Fitting a nanobody to a glyoxalase-like domain protein

How can flexible loops grip a surface that mixes large aromatic rings, charged side chains and the polar backbone of beta strands? That was the problem posed by this site on a glyoxalase-like domain protein from Alphaproteobacteria. Covering nonpolar surface is generally rewarding, but any polar group that loses its water in the process needs a new partner.

Target sequence: METPKTPLVKTLMSKSFQCSAVYPTLAVPNVLDTCNWYVDHLGFTIRFVWGEPPTHGAVLLDKACVHFWQGEPQLGANWLYFDVNDLDVVYARATTSRVNITRAPETYPWGMREFNAVDLNGYNIRFGQHMGSDG

Starting nanobody (VHH): QVQLQESGGGLVQAGGSLRLSCAASGSTSDIVIMGWYRQAPGKEREFVAGIPEFGFPLYADSVKGRFTISRDNDTVYLQMNSLKPEDTAVYYCAANTNGVVTSRDDMEYWGQGTQVTVSS

Co-folded model of the target and the binder:
């Protein structure tokens, strides 16, 4: 008694597109105030602010881009992690601007130096620097 | 200097569709936000749709679900479906280079407009 054989091999699909970026989007009660906070306290620049009153905006730090839309903050255990080449410079600006630092800079044995902060709206942000394989 | 040129306007029956195009020329690498405004006779120019270089489009409530804005670098498009006589207006393309647009007064560059007429 023979049963028909069904092909069981699935062809793996190659990726036929490129993904150029991901932009985390945070709900914030005031888009312009939030953008200005990142500019003034952490050295970001405004990418855009849009609406009357603004309902959407974005800030840049080099290639890192964070979007905001108007709404109630969705606070939780999530973090924005910024990989930087000189943590102590970022920390000095944050301290001078009286940013809420929740964990001071610490260098771990595996080569990462990090500090934690909270933004204007209560969102957790972390900056980290890779200290190199020699160090 | 940015120059904007609209095309695609015309006469259409209610329920029909039109697609507007706006080509930017000149110092176009500085453009952050492009959008469409419209002005009916006897009314002030009003926002229709806009799109930042990176980000999601924004629509006036009166056109949500019927109009779609899209952008390909220096060209912005407005696909207008399910047109109503109330959509009759001159449609203007607009652009902003500093990225902060909280009213139409923040749009720095304007096209000359294209007439859209929707007959019942």
């Amino acid at each position: 008694m023979e049963t028909p054989k069904t092909p069981l091999v699935k062809t793996l699909m190659s990726k036929s597109f490129q993904c150029s970026a991901v932009y985390p989007t945070l709900a914030v009660p005031n888009v312009l105030d939030t953008c200005n906070w990142y500019v003034d306290h952490l050295g970001f620049t405004i990418r855009f602010v849009w609406g009357e009153p603004p309902t959407h905006g974005a800030v840049l730090l080099d290639k890192a881009c964070v979007h905001f839309w108007q709404g109630e903050p969705q606070l939780g255990a999530n973090w924005l992690y910024f990989d930087v080449n000189d943590l102590d410079v970022v920390y000095a600006r944050a301290t001078t601007s009286r940013v809420n630092i929740t964990r001071a800079p610490e260098t771990y044995p595996w080569g990462m130096r990090e500090f934690n902060a909270v933004d204007l709206n209560g969102y957790n942000i972390r900056f980290g620097q890779h200290m190199g394989s020699d160090g | 200097q940015v120059q904007l040129q609209e095309s695609g306007g015309g006469l259409v029956q209610a329920g029909g569709s039109l697609r507007l195009s706006c080509a930017a020329s000149g110092s176009t690498s500085d453009i952050v936000i492009m959008g469409w405004y419209r002005q009916a006779p006897g009314k002030e120019r009003e926002f229709v749709a806009g799109i930042p270089e990176f980000g999601f489009p924004l629509y006036a409530d009166s056109v949500k679900g019927r109009f779609t804005i899209s952008r390909d670098n220096d060209t912005v498009y407005l696909q207008m479906n399910s047109l109503k006589p109330e959509d009759t207006a001159v449609y203007y393309c607009a652009a902003n280079t500093n990225g902060v647009v909280t009213s139409r007064d923040d749009m720095e560059y304007w096209g000359q407009g294209t007439q859209v007429t929707v007959s019942s």

Every verdict on binding below came from a modelled interface, so neither structures nor outcomes were measured. A script chose the substitutions, and each mutant was built on and compared with the template, meaning the best design at that point. Residues were numbered sequentially along each chain, without an antibody scheme.

1. The substitutions p.Gly99Met/p.Thr102Arg, both in CDR3, were predicted to be deleterious. Neither the starting nanobody nor this mutant could be placed reliably on the target, so no contacts explained the difference.

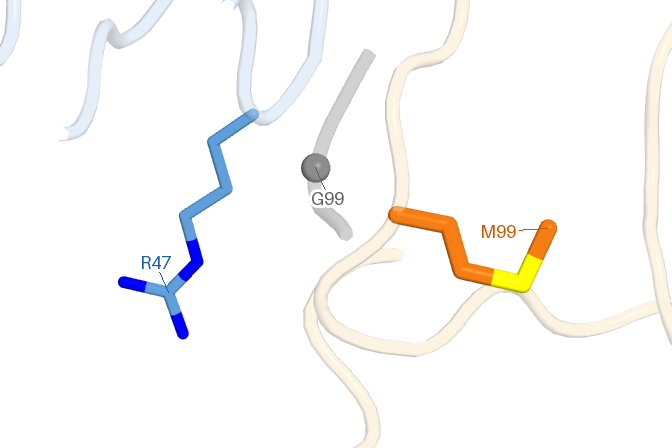
Close-up of p.Gly99Met with the old binder laid onto the new pose, showing the old side chain in gray, the new one in orange and target Arg47 in blue. In every panel, a dashed line is a polar contact in that particular model; a bond that most other predictions lack is treated as absent in the text.

2. Combining CDR1 and CDR2 changes, p.Ile33Arg/p.Leu58Tyr was disfavored by the calculation. The binding mode remained uncertain, leaving no basis for blaming either the added charge or the added ring.

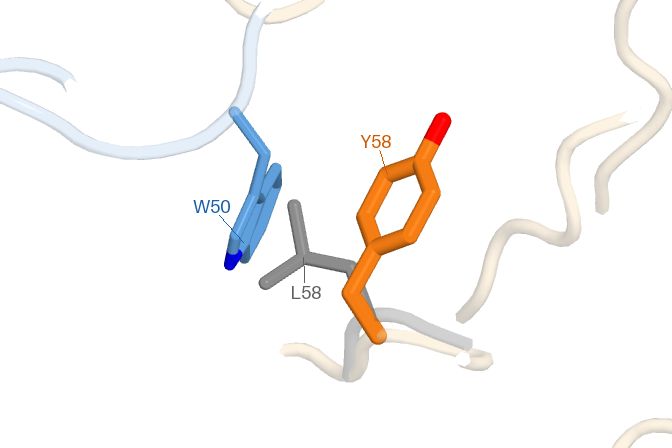
The p.Leu58Tyr substitution near target Trp50, with the old binder laid onto the new pose.

3. In CDR2, p.Gly55Ser/p.Leu58Thr was predicted to be beneficial and became the template. A credible complex now emerged, with binder Ser55 resting against target His56 and binder Thr58 hydrogen bonding to target Trp50. Small hydroxyl-bearing side chains plausibly suited these rings, which both contain polar nitrogen, but neither substitution was tested alone.

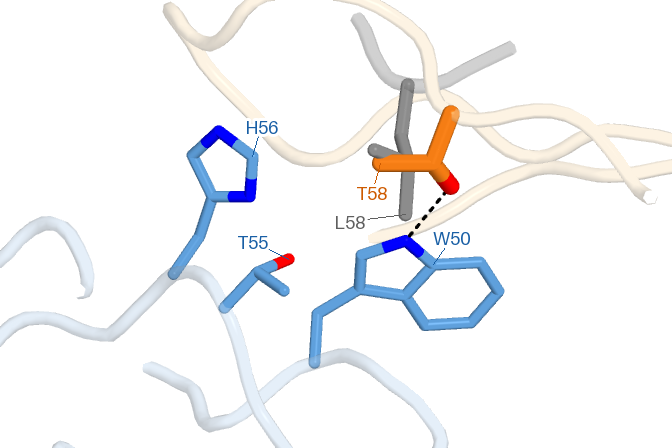
The p.Leu58Thr substitution with target Trp50, Thr55 and His56.

4. The single CDR2 substitution p.Gly50Ser was predicted to be harmful. Binder Gly50 had only grazed target Trp50, yet with serine the model lost its defined binding mode. Having no side chain there may have left room for the target's indole ring.

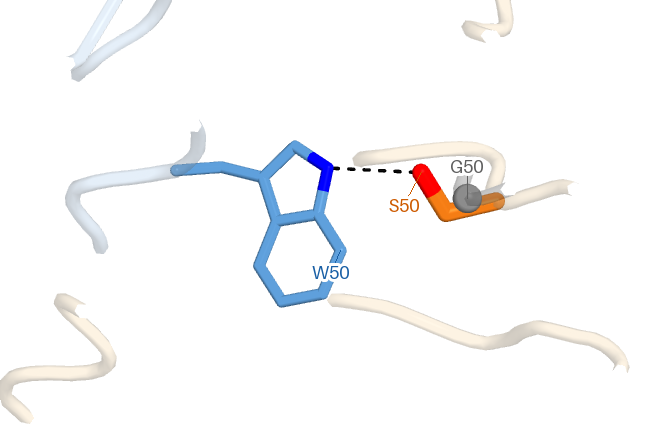
The p.Gly50Ser substitution beside target Trp50.

5. At the same position, p.Gly50Tyr was strongly disfavored by the calculation. The light contact with target Trp50 again gave way to an uncertain complex. A larger penalty for a larger side chain fitted the idea that space was tight.

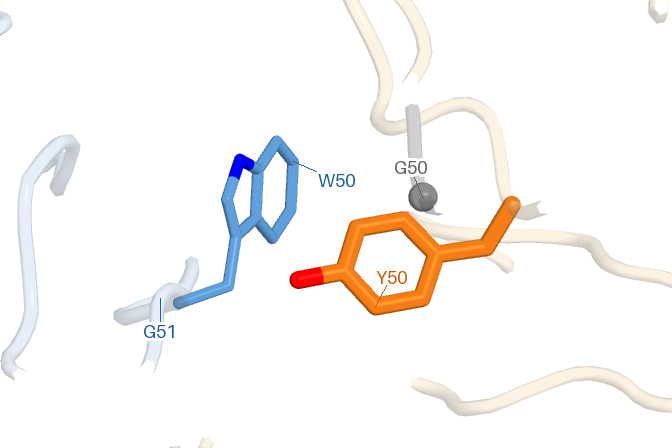
The p.Gly50Tyr substitution with target Trp50 and Gly51.

6. The mutant p.Val32Asp/p.Val101Tyr was predicted to be deleterious. In the template, CDR1 Val32 lay against target Arg47 and Phe48, while CDR3 Val101 touched target Trp50 and formed main-chain hydrogen bonds with target Val49 and Gly51. The mutant had no dependable placement. Burying a carboxylate or crowding in a ring could each have been costly.

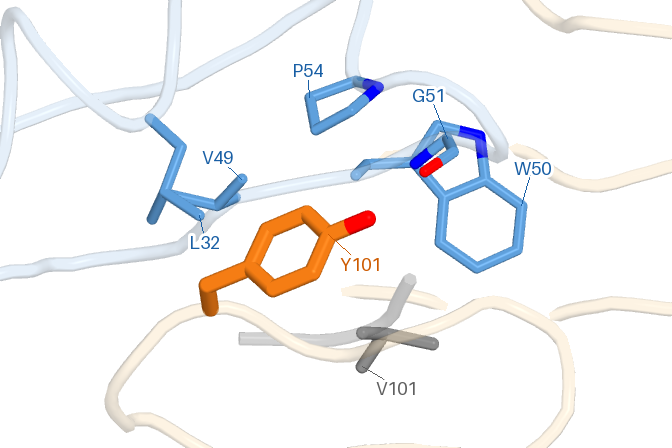
The p.Val101Tyr substitution laid onto the template's pose, among target Leu32, Val49, Trp50, Gly51 and Pro54.

7. In CDR3, p.Thr102Asp was predicted to be neutral and was not kept. Binder Thr102 had skimmed target Gly51, Glu52 and Pro54, whereas aspartate brushed target Val49. Binder Gly99 switched its backbone hydrogen bond from target Val49 to Arg47, and binder Val101 lost both its bond to target Val49 and its packing with Trp50. Binder Arg104 gained contact with that tryptophan, so gains and losses may have cancelled.

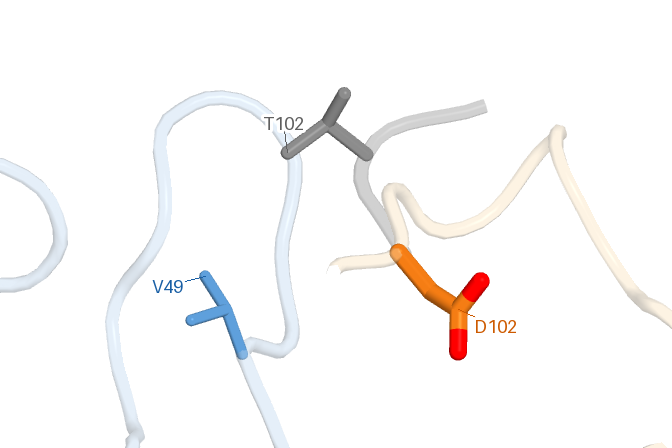
The p.Thr102Asp substitution near target Val49, with the old binder laid onto the new pose.

8. Replacing two glycines, p.Gly50Ser/p.Gly99Phe was predicted to be very harmful. Binder Gly50 had sat lightly against target Trp50, and binder Gly99 had bonded to the backbone of target Val49, but the mutant could not be positioned with confidence. Since the serine alone had cost less, the phenylalanine probably added to the damage.

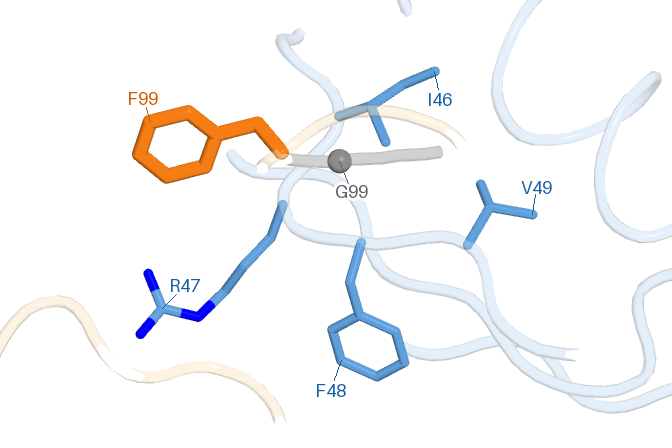
The p.Gly99Phe substitution alongside target Ile46, Arg47, Phe48 and Val49.

9. On its own, p.Gly99Tyr was disfavored by the calculation. The template's backbone link from Gly99 to target Val49 could no longer be assessed, because the whole complex became uncertain. Tyrosine has the same backbone donor and acceptor, so glycine's advantage presumably lay in its small size or conformational freedom.

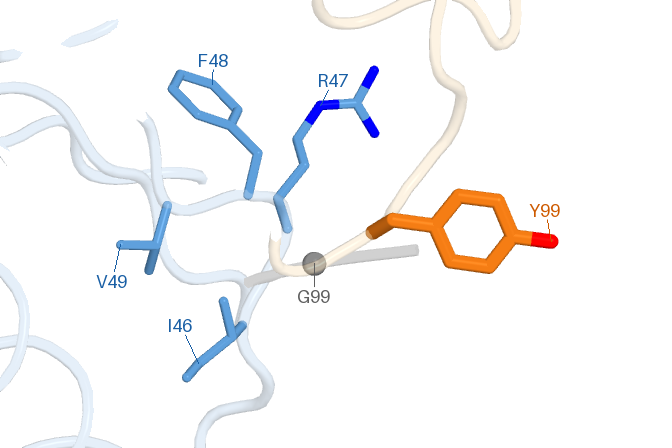
The p.Gly99Tyr substitution alongside target Ile46, Arg47, Phe48 and Val49.

10. The CDR2 pair p.Gly50Gln/p.Ser55Leu was predicted to be severely deleterious. No reliable arrangement replaced the contacts of binder Gly50 with target Trp50 and binder Ser55 with target His56. Crowding at binder position 50 would have matched the earlier mutants, although the leucine may also have contributed.

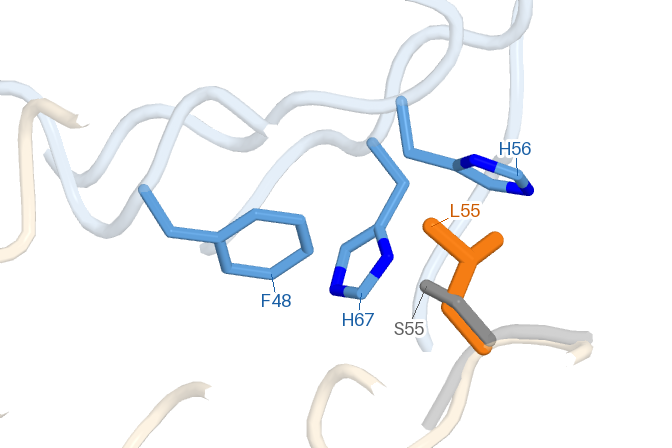
The p.Ser55Leu substitution laid onto the template's pose, with target Phe48, His56 and His67.

11. For p.Ile33Arg/p.Pro52Val, the predicted effect was harmful. Ile33 in CDR1 and Pro52 in CDR2 had both nestled against target Phe48 and Trp50, and the mutant lacked a convincing binding mode. Arginine may have brought unwelcome charge to this nonpolar patch, or losing proline may have reshaped the loop.

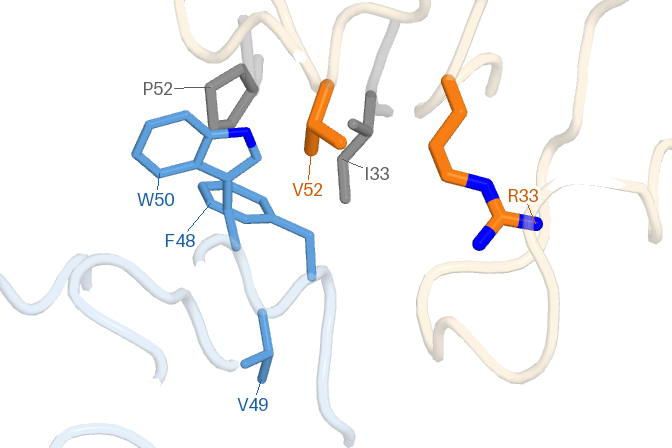
The p.Ile33Arg/p.Pro52Val substitutions with target Phe48, Val49 and Trp50.

12. The mutant p.Phe56Tyr/p.Arg104Tyr was favored by the calculation and was carried forward. In CDR2, Tyr56 kept phenylalanine's contact with target Trp69 and added a backbone-mediated hydrogen bond to target His56. In CDR3, Arg104 had hardly reached target Glu52, whereas Tyr104 lay across target Trp50, Gly51 and Glu52 and made a backbone-mediated hydrogen bond to the last. Together, these gains apparently outweighed the lost contact between binder Val32 and target Phe48.

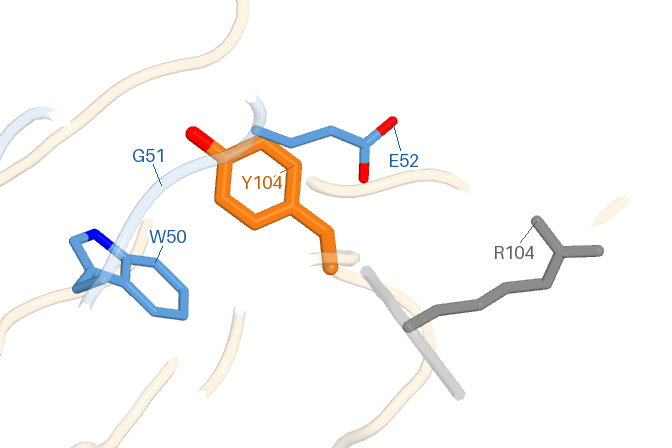
The p.Arg104Tyr substitution with target Trp50, Gly51 and Glu52.

13. At those same positions, p.Tyr56Lys/p.Tyr104Leu was predicted to be harmless but no improvement, so the tyrosines stayed. Both hydrogen bonds survived. Binder Lys56 packed against target His56 as well as Trp69, while binder Leu104 retained target Trp50 and Glu52 but lost Gly51. Aromatic rings therefore seemed dispensable, provided other side chains supplied comparable packing.

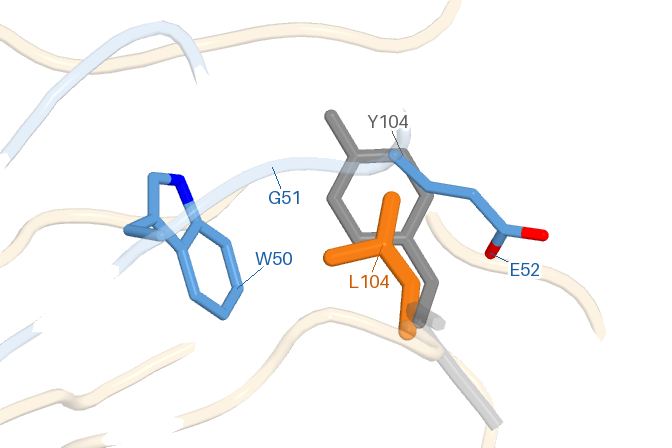
The p.Tyr104Leu substitution with target Trp50, Gly51 and Glu52.

14. In CDR3, p.Asn98Pro was predicted to be highly beneficial and became the template. Binder Asn98 had made no lasting target contact, whereas proline leaned on target Arg47. Neighboring binder Gly99 gained a main-chain hydrogen bond to that arginine, and binder Val32 and Ile33 gained packing against target Phe48. Because proline restricts backbone rotation, it may have held the loop in a shape suited to pairing with the target strand.

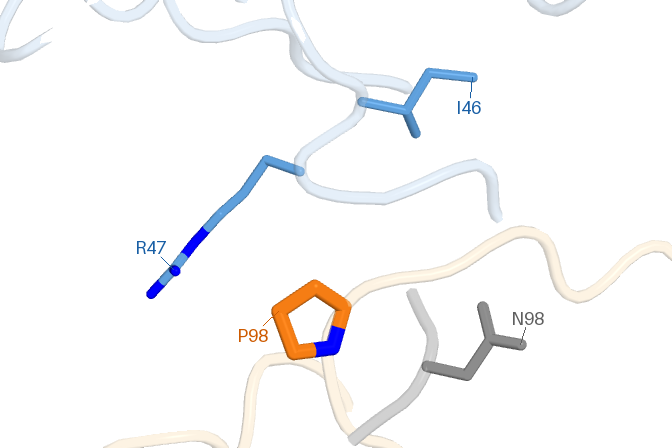
The p.Asn98Pro substitution beside target Ile46 and Arg47.

15. In CDR2, p.Phe54Ile was predicted to be neutral, leaving the template unchanged. Binder Phe54 had contacted target Tyr23, and isoleucine reached both Tyr23 and target His67. Either hydrophobic side chain seemed adequate, and the extra neighbor brought no clear advantage.

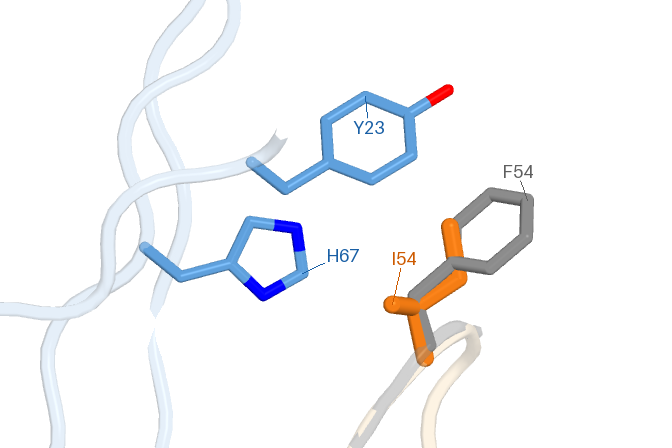
The p.Phe54Ile substitution with target Tyr23 and His67.

16. The CDR3 pair p.Gly99Lys/p.Val101Leu was heavily disfavored by the calculation. Binder Leu101 preserved valine's backbone bonds to target Val49 and Gly51 and its contact with Trp50. Binder Lys99 kept the bond to target Val49 but lost the one to Arg47. This pointed toward the glycine replacement, though a cost from leucine could not be excluded.

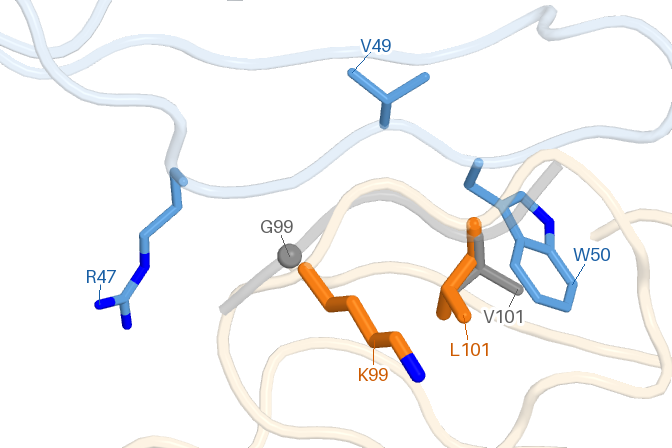
The p.Gly99Lys/p.Val101Leu substitutions with target Arg47, Val49 and Trp50.

The best design overall was mutant 14, carrying p.Gly55Ser/p.Phe56Tyr/p.Leu58Thr/p.Asn98Pro/p.Arg104Tyr. It had a confidently modelled interface and was predicted to be far better than the starting nanobody.

Final sequence: QVQLQESGGGLVQAGGSLRLSCAASGSTSDIVIMGWYRQAPGKEREFVAGIPEFSYPTYADSVKGRFTISRDNDTVYLQMNSLKPEDTAVYYCAANTPGVVTSYDDMEYWGQGTQVTVSS

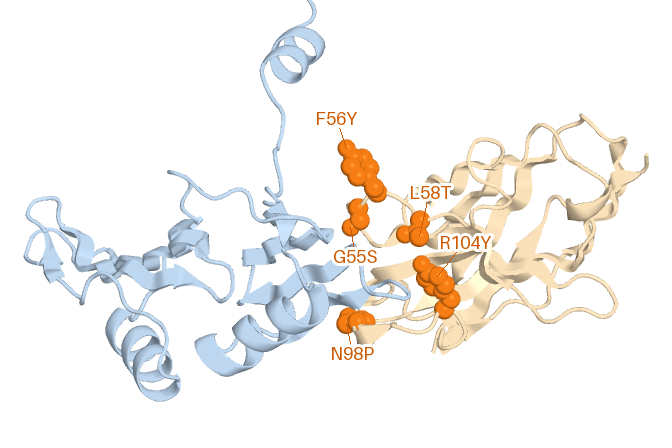
The whole final complex, with the target in pale blue, the binder in pale orange and side chains that differ from the start as orange spheres.

Taken together, the predictions favored a binder whose CDR3 backbone paired with the target from Arg47 to Gly51. Binder Gly99 and Val101 supplied those hydrogen bonds, Val100 covered target Ile46 and Val49, and proline at binder position 98 gave the largest computed gain.

The favored interface also surrounded target Phe48 and Trp50 with mostly nonpolar side chains. Binder Ile33 and Pro52 touched both rings, binder Val32 met the phenylalanine, and binder Val101, Tyr104, Met107 and framework Phe47 gathered around the tryptophan. Polar support included a hydrogen bond from binder Thr58 to target Trp50 and a salt bridge from binder Glu53 to target Arg47. Binder positions 54, 56 and 104 appeared more forgiving, accepting nonaromatic residues that maintained the packing.

The predictions argued most clearly against adding side chains at binder Gly50 or Gly99, since every mutant that did so fared worse. Charge at binder positions 32 and 33 and extra bulk at 101 also looked worth avoiding, although that evidence came only from paired substitutions.